# Shaping a minibinder against a PadR domain

The starting design is a helical minibinder of 91 residues with no reliably predicted position on its target, the transcription regulator PadR N-terminal domain-containing protein from Actinomycetes. All structures and binding outcomes here are computational estimates, and none has been measured.

Target sequence: MRSSQLLKGVLDIAVMAALSRRELYGLELLERLRAEGLTPLGDPSVYGVLRRLEQDGLVTARLEPSASGPARKYYSITPKGRADLDAADAEWSRLARVVNRLLEMRNEREQR

Starting binder sequence: SEEEKIAERLELNRQVIEALKEKLEAEGRDDPATERQLKILAEVMEIWDADVDGEEYIEDLYERIEEAAESPEEAEEIKRLLNLYFSILDR

This is the structural model for those sequences.
């Protein structure tokens, strides 16, 4: 079975990108990411990312009390998070170009 | 403040554990072993909030459960309770 190392490398960006549009709670975020093709994501993976991003000040959370169960936790990207996302977006674009170039060179070699 | 954020996380953890306990009781699981397993889960989740590394956070959580459980069989049961914990957190 192939490691999901690639997913680990992009999950922070994906979570922050989803939150950059509006506030979301955990299930909404999971469903949004799955709908865009990031499957299968386990609940612990997404909550672990959110907790780390919150600790780093890139996202913030508020609790909404519920009469029928635990408080619901809503997540938002912070100004620091938006700056970090912008930098990550640029670096992702640069990396993608590099990797695509190298993959193209692989194909050129095989045509011989 | 940082103290207020910690208090909020601890209270949320307590609420989720209580909801999980109620769910298990409705399914007939209210024995002392289940209560101990819920206590282990609660303690592990409290530590989890403080020490997440981001790249290996799930392995740290599983390792702590394995260290606290009396047997591999109990560790697997607590991991099943962990999955229920997160599903309740989403509701």
């Amino acid at each position: 079975m192939r490691s999901s190392q690639l997913l680990k490398g992009v999950l922070d960006i994906a979570v922050m990108a989803a939150l950059s549009r509006r506030e979301l709670y955990g299930l909404e975020l999971l469903e949004r990411l799955r709908a865009e093709g990031l499957t299968p994501l386990g609940d612990p993976s997404v909550y672990g990312v959110l907790r780390r991003l919150e600790q780093d000040g890139l996202v913030t959370a508020r609790l909404e009390p519920s009469a029928s169960g635990p408080a619901r936790k809503y997540y938002s990207i912070t100004p620091k998070g938006r700056a970090d996302l912008d930098a990550a977006d640029a670096e992702w674009s640069r990396l993608a170009r590099v990797v695509n170039r190298l993959l193209e060179m692989r194909n050129e070699r095989e045509q011989r | 403040s940082e103290e207020e954020k910690i208090a909020e996380r601890l209270e949320l953890n307590r609420q989720v554990i209580e909801a999980l306990k109620e769910k298990l009781e409705a399914e007939g699981r209210d024995d002392p072993a289940t209560e101990r397993q819920l206590k282990i889960l609660a303690e592990v989740m409290e530590i989890w909030d403080a020490d997440v590394d981001g790249e290996e956070y799930i392995e740290d959580l599983y390792e702590r459960i394995e260290e606290a459980a009396e047997s591999p069989e109990e560790a697997e049961e607590i991991k099943r309770l962990l999955n229920l914990y997160f599903s309740i957190l989403d509701r």

Each variant is made from, and compared with, the best design so far, called the parent.

## L89->P + D90->N

Mutating L89 to proline and D90 to asparagine in the binder's fourth helix gives a variant that ranks worse. Neither design docks reliably, so contacts cannot explain why, although proline may disturb the end of the helix. The starting design remains the parent.

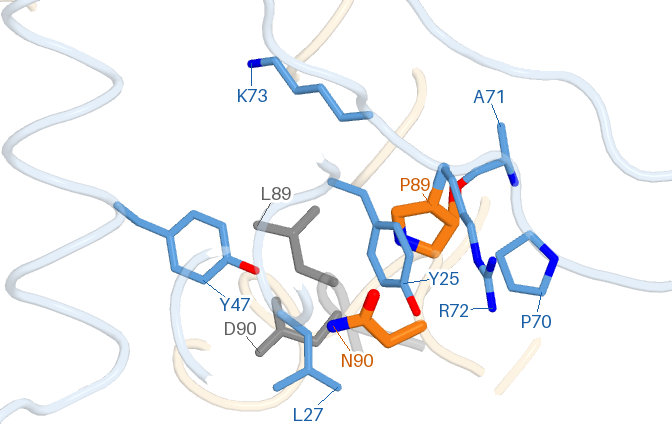
L89->P + D90->N near target Y25, L27, Y47 and R72, with old side chains gray, new ones orange and target residues blue. Here and below, any dashes link polar atoms that lie close in one sampled model; the text goes by what most predictions agree on, which may be fewer bonds.

## V52->E

V52->E is also predicted to weaken binding and is dropped. It puts a charge in place of a small hydrophobic side chain in a binder loop, but without a dependable pose the cause is unclear.

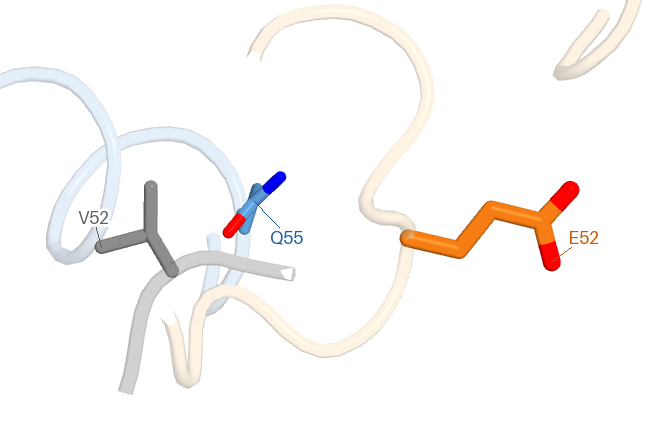
V52->E near target Q55, with the old binder laid onto the new pose.

## E2->R + W48->L + Y57->D

The combination E2->R + W48->L + Y57->D ranks better and becomes the parent. The binder now takes a defined position, in which L48 of its second helix rests against target R51 and hydrogen-bonds to it through the backbone. Binder R2, in the first helix, and D57, in a loop, make no consistent contact. That does not give leucine the credit, since the three mutations arrive together.

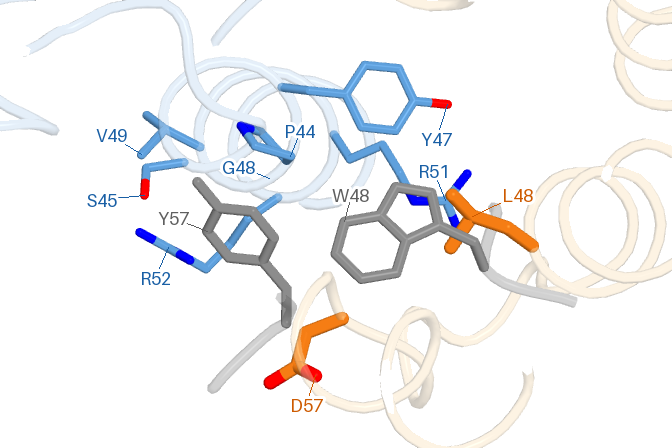
W48->L and Y57->D with target P44, Y47, R51 and R52.

## R9->D

Reversing a charge in the first helix with R9->D is predicted to strengthen binding. The old arginine lies close to target R51, another positive charge. Aspartate removes that pairing and forms a salt bridge with target K73, which probably outweighs its own closeness to the negative target E54.

Hydrogen bonds also appear elsewhere: from binder K5 to the backbone of target A61, from binder D49 to target Y47, and from the backbone of binder D51 to target Q55. This variant is the new parent.

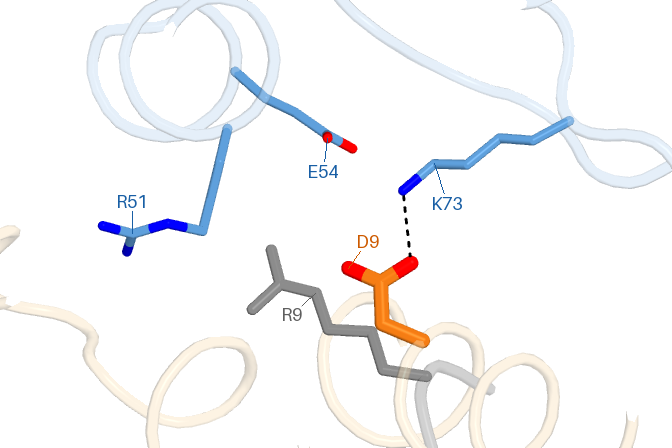
R9->D among target R51, E54 and K73.

## D49->M + R91->I

With D49->M + R91->I the design ranks worse, so the parent stays. In the second helix, methionine gives up the aspartate's hydrogen bond to target Y47 and only grazes that residue. At the binder's C-terminus, isoleucine keeps the backbone hydrogen bond to target R72. Meanwhile binder E8 settles against target L63, and binder L12 loses its packing with target K73. Either mutation could be responsible for the decline.

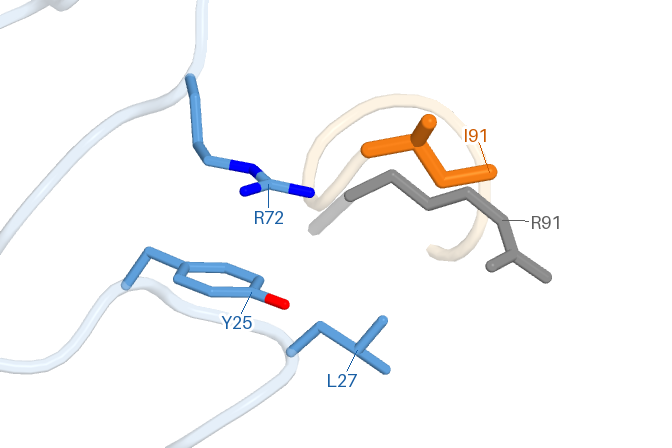
R91->I beside target Y25, L27 and R72.

## R2->P + D9->L

The pair R2->P + D9->L is predicted to diminish binding sharply and is rejected. In the parent, R2 brushes target Q55 and D9 pairs with target K73, whereas the variant cannot be placed with confidence. Leucine cannot form that salt bridge, and proline removes a positive charge from the start of the first helix, so both may contribute.

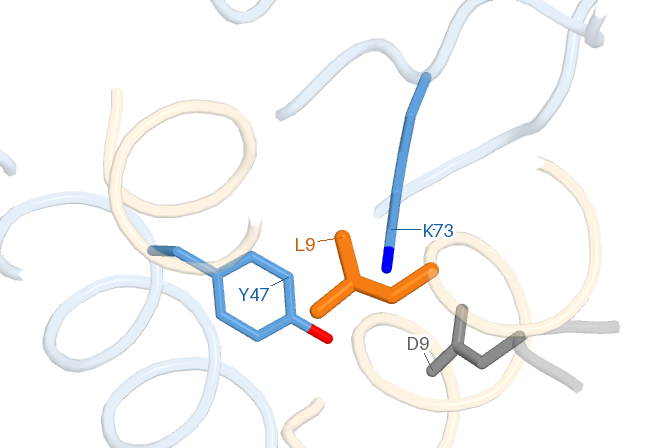
D9->L near target Y47 and K73, with the variant overlaid on the parent's pose.

## R91->S

On its own, R91->S ranks far worse, and arginine is retained. The parent's last residue hydrogen-bonds to target R72 through its backbone, which serine could do in principle, yet the variant has no reliable pose. The arginine side chain appears to matter in a way this contact does not explain.

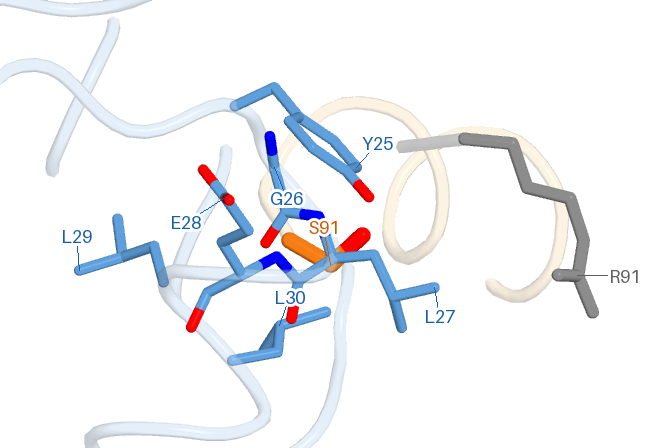
R91->S near target Y25, L27 and E28, with the variant overlaid on the parent's pose.

## D57->W

D57->W is predicted to weaken binding greatly and is set aside. The loop aspartate has no lasting contact with the target, so no lost interaction explains why docking becomes uncertain. The bulk of tryptophan or the removal of a negative charge may be to blame.

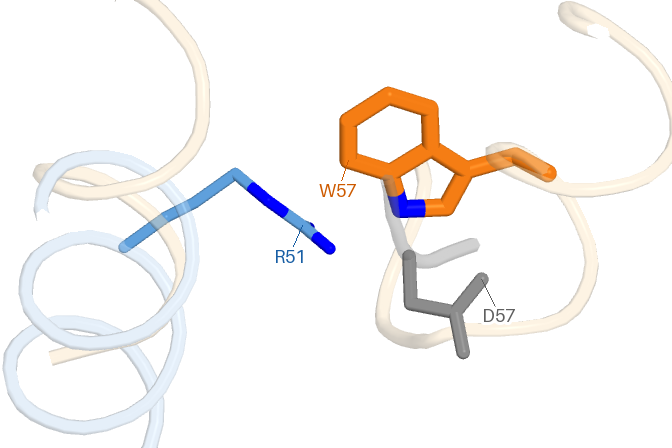
D57->W near target R51, with the variant overlaid on the parent's pose.

## M45->A + I58->F + R91->W

The variant M45->A + I58->F + R91->W ranks far worse and is not kept. In the parent, M45 of the second helix lies against target Y47, I58 of the third meets target P44, and the R91 backbone bonds to target R72. Alanine offers less packing surface, while the two aromatic rings need room, and no trustworthy pose remains. Given the result for R91->S, losing the arginine might be enough by itself.

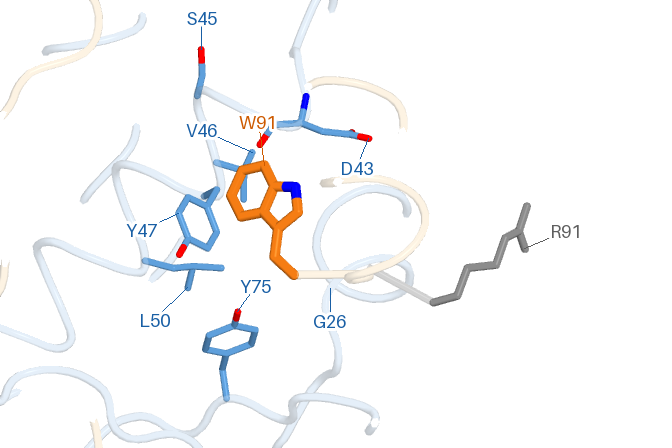
R91->W near target G26, D43, Y47 and Y75, with the variant overlaid on the parent's pose.

## L12->Q + A19->I

Together, L12->Q + A19->I are predicted to diminish binding markedly, leaving the parent unchanged. Along the parent's first helix, L12 packs against target A71 and K73, and A19 against target P70. The variant's placement is uncertain. Glutamine may be too polar for the first site, or isoleucine too large for the second.

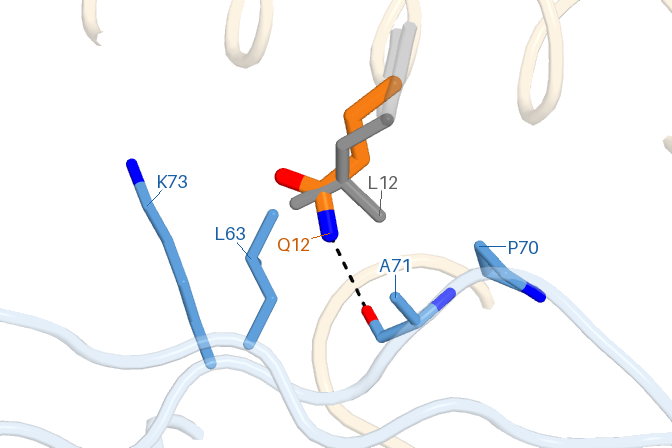
L12->Q with target L63, P70, A71 and K73.

## E8->M + L12->E

E8->M + L12->E ranks far worse and is discarded. The parent's E8 only skims target L63, while its L12 is seated on target A71 and K73. Once again a design with a polar residue at position 12 lacks a settled pose. This suggests a need for hydrophobic packing there, although neither variant isolates the position.

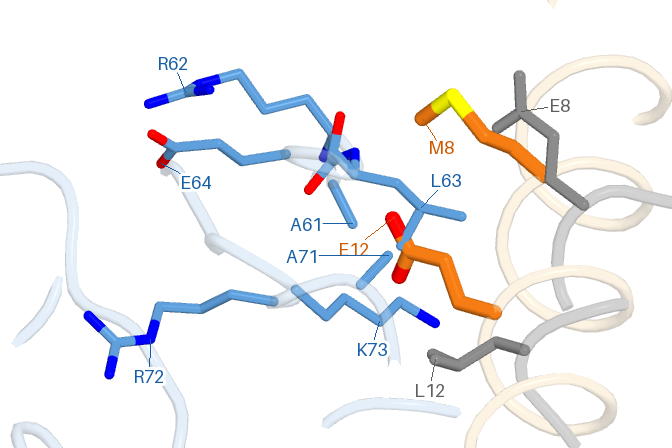
E8->M + L12->E near target L63, A71 and K73, with the variant overlaid on the parent's pose.

## E8->L + D57->Q + I58->E

Combining E8->L + D57->Q + I58->E is predicted to weaken binding severely, and the parent stands. The variant does not dock convincingly. Of the binder residues replaced, E8 has only slight contact with target L63, D57 has no stable partner, and I58 packs against target P44. A charge at that hydrophobic contact is a plausible cost, but the other mutations may share the blame.

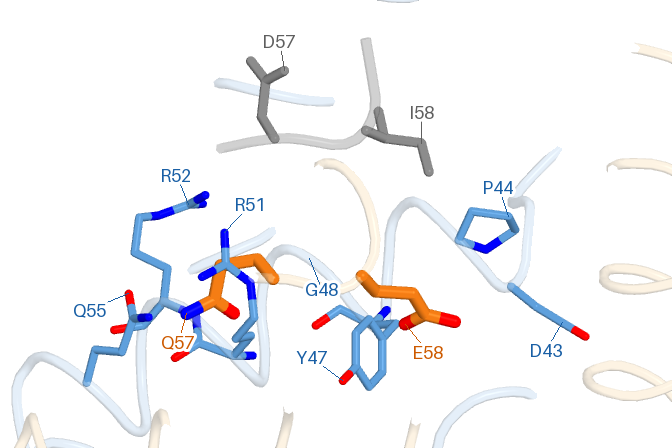
D57->Q and I58->E near target D43, P44, Y47 and R51, with the variant overlaid on the parent's pose.

## R2->E

Restoring the starting glutamate with R2->E ranks far worse, so arginine stays. Its glancing contact with target Q55 hardly explains the loss of a dependable pose. Longer-range attraction to acidic target residues such as E54 is one possibility, which would also fit the earlier variants that add or remove this arginine.

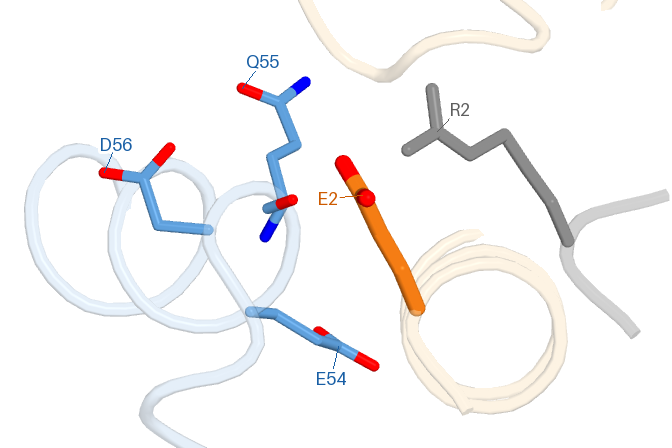
R2->E near target E54, Q55 and D56, with the variant overlaid on the parent's pose.

## L48->F

L48->F leaves the ranking about the same, and the parent keeps leucine. Both side chains lie against target Y47 and R51, and the backbone hydrogen bond to R51 persists. The site seems to accept the larger ring without gaining from it.

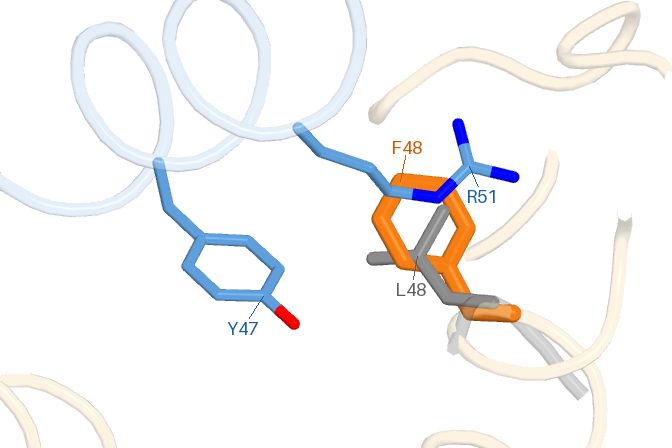
L48->F beside target Y47 and R51.

## D49->I + D90->Q

D49->I + D90->Q is predicted to boost binding greatly, and both mutations are carried forward. In the fourth helix, the old D90 packs against target G26 and L30 but sits near the negative target D43. Neutral glutamine packs against G26 and D43 and hydrogen-bonds to the D43 backbone, while the main-chain hydrogen bond with target L27 survives.

Binder I49 loses the aspartate's hydrogen bond to target Y47 and makes only faint contact. Exchanging repulsion for a hydrogen bond at position 90 is therefore a plausible explanation, but neither mutation is tested alone.

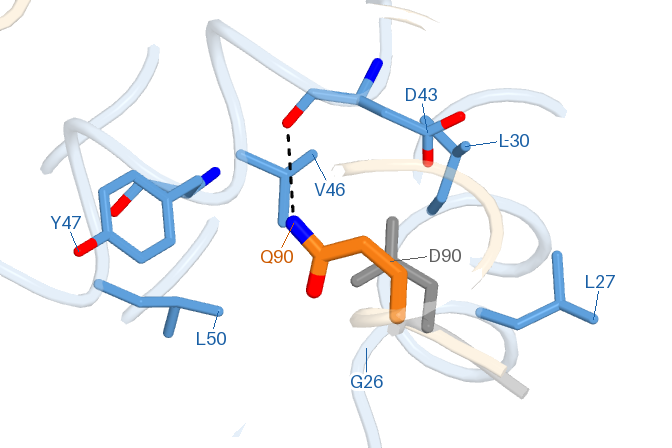
D90->Q with target G26, L27, L30 and D43.

## S87->K

With S87->K, predicted binding is essentially unchanged, and the mutation is not adopted. The serine in the fourth helix hardly reaches target D43, whereas lysine forms a salt bridge with it. Binder Q90 also gains a hydrogen bond to the backbone of target Y47. The cost of desolvating and ordering a flexible lysine may offset these additions.

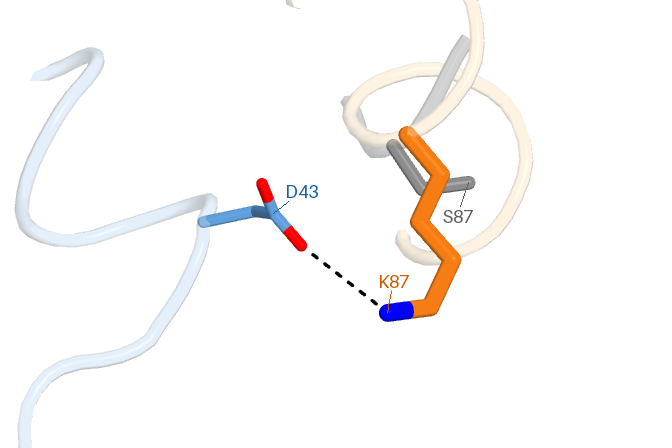
S87->K beside target D43.

## The final design: E2->R + R9->D + W48->L + D49->I + Y57->D + D90->Q

The best design carries these six mutations, ranks far better than the start and has a confidently predicted interface.

Final binder sequence: SREEKIAEDLELNRQVIEALKEKLEAEGRDDPATERQLKILAEVMEILIADVDGEEDIEDLYERIEEAAESPEEAEEIKRLLNLYFSILQR

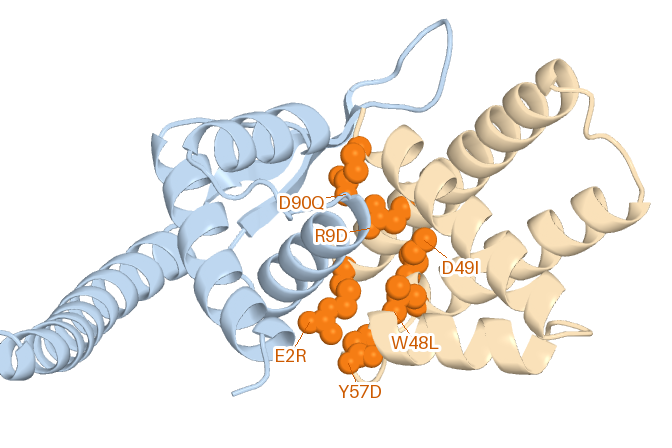
The whole final complex, with the target pale blue, the binder pale orange and side chains that differ from the start as orange spheres.

## What this target wants from a binder

Along the binder's first helix, the predictions favor an acid at position 9 to pair with target K73 and a hydrophobic L12 against target A71 and K73. Binder Q15, V16 and the small A19 cover target P70, and binder E8 rests on target L63. Binder K5 and Q15 donate hydrogen bonds to the target backbone at A61 and A71, respectively.

Around target Y47, the modelled interface is hydrophobic, built from binder M45, L48, I58, F86 and L89, with phenylalanine about as good as leucine at 48. Target R51 takes a salt bridge from binder D51 and hydrogen bonds to the backbones of binder L48 and E56. Near target D43, the favored design has a neutral, polar Q90, introduced together with I49.

The predictions also favor keeping binder R2, D57 and R91, although their contacts reveal little about why. They argue against arginine at position 9 and, less directly because the mutations come in groups, against polar side chains at 12 and 58, proline at 89 and an acid at 90.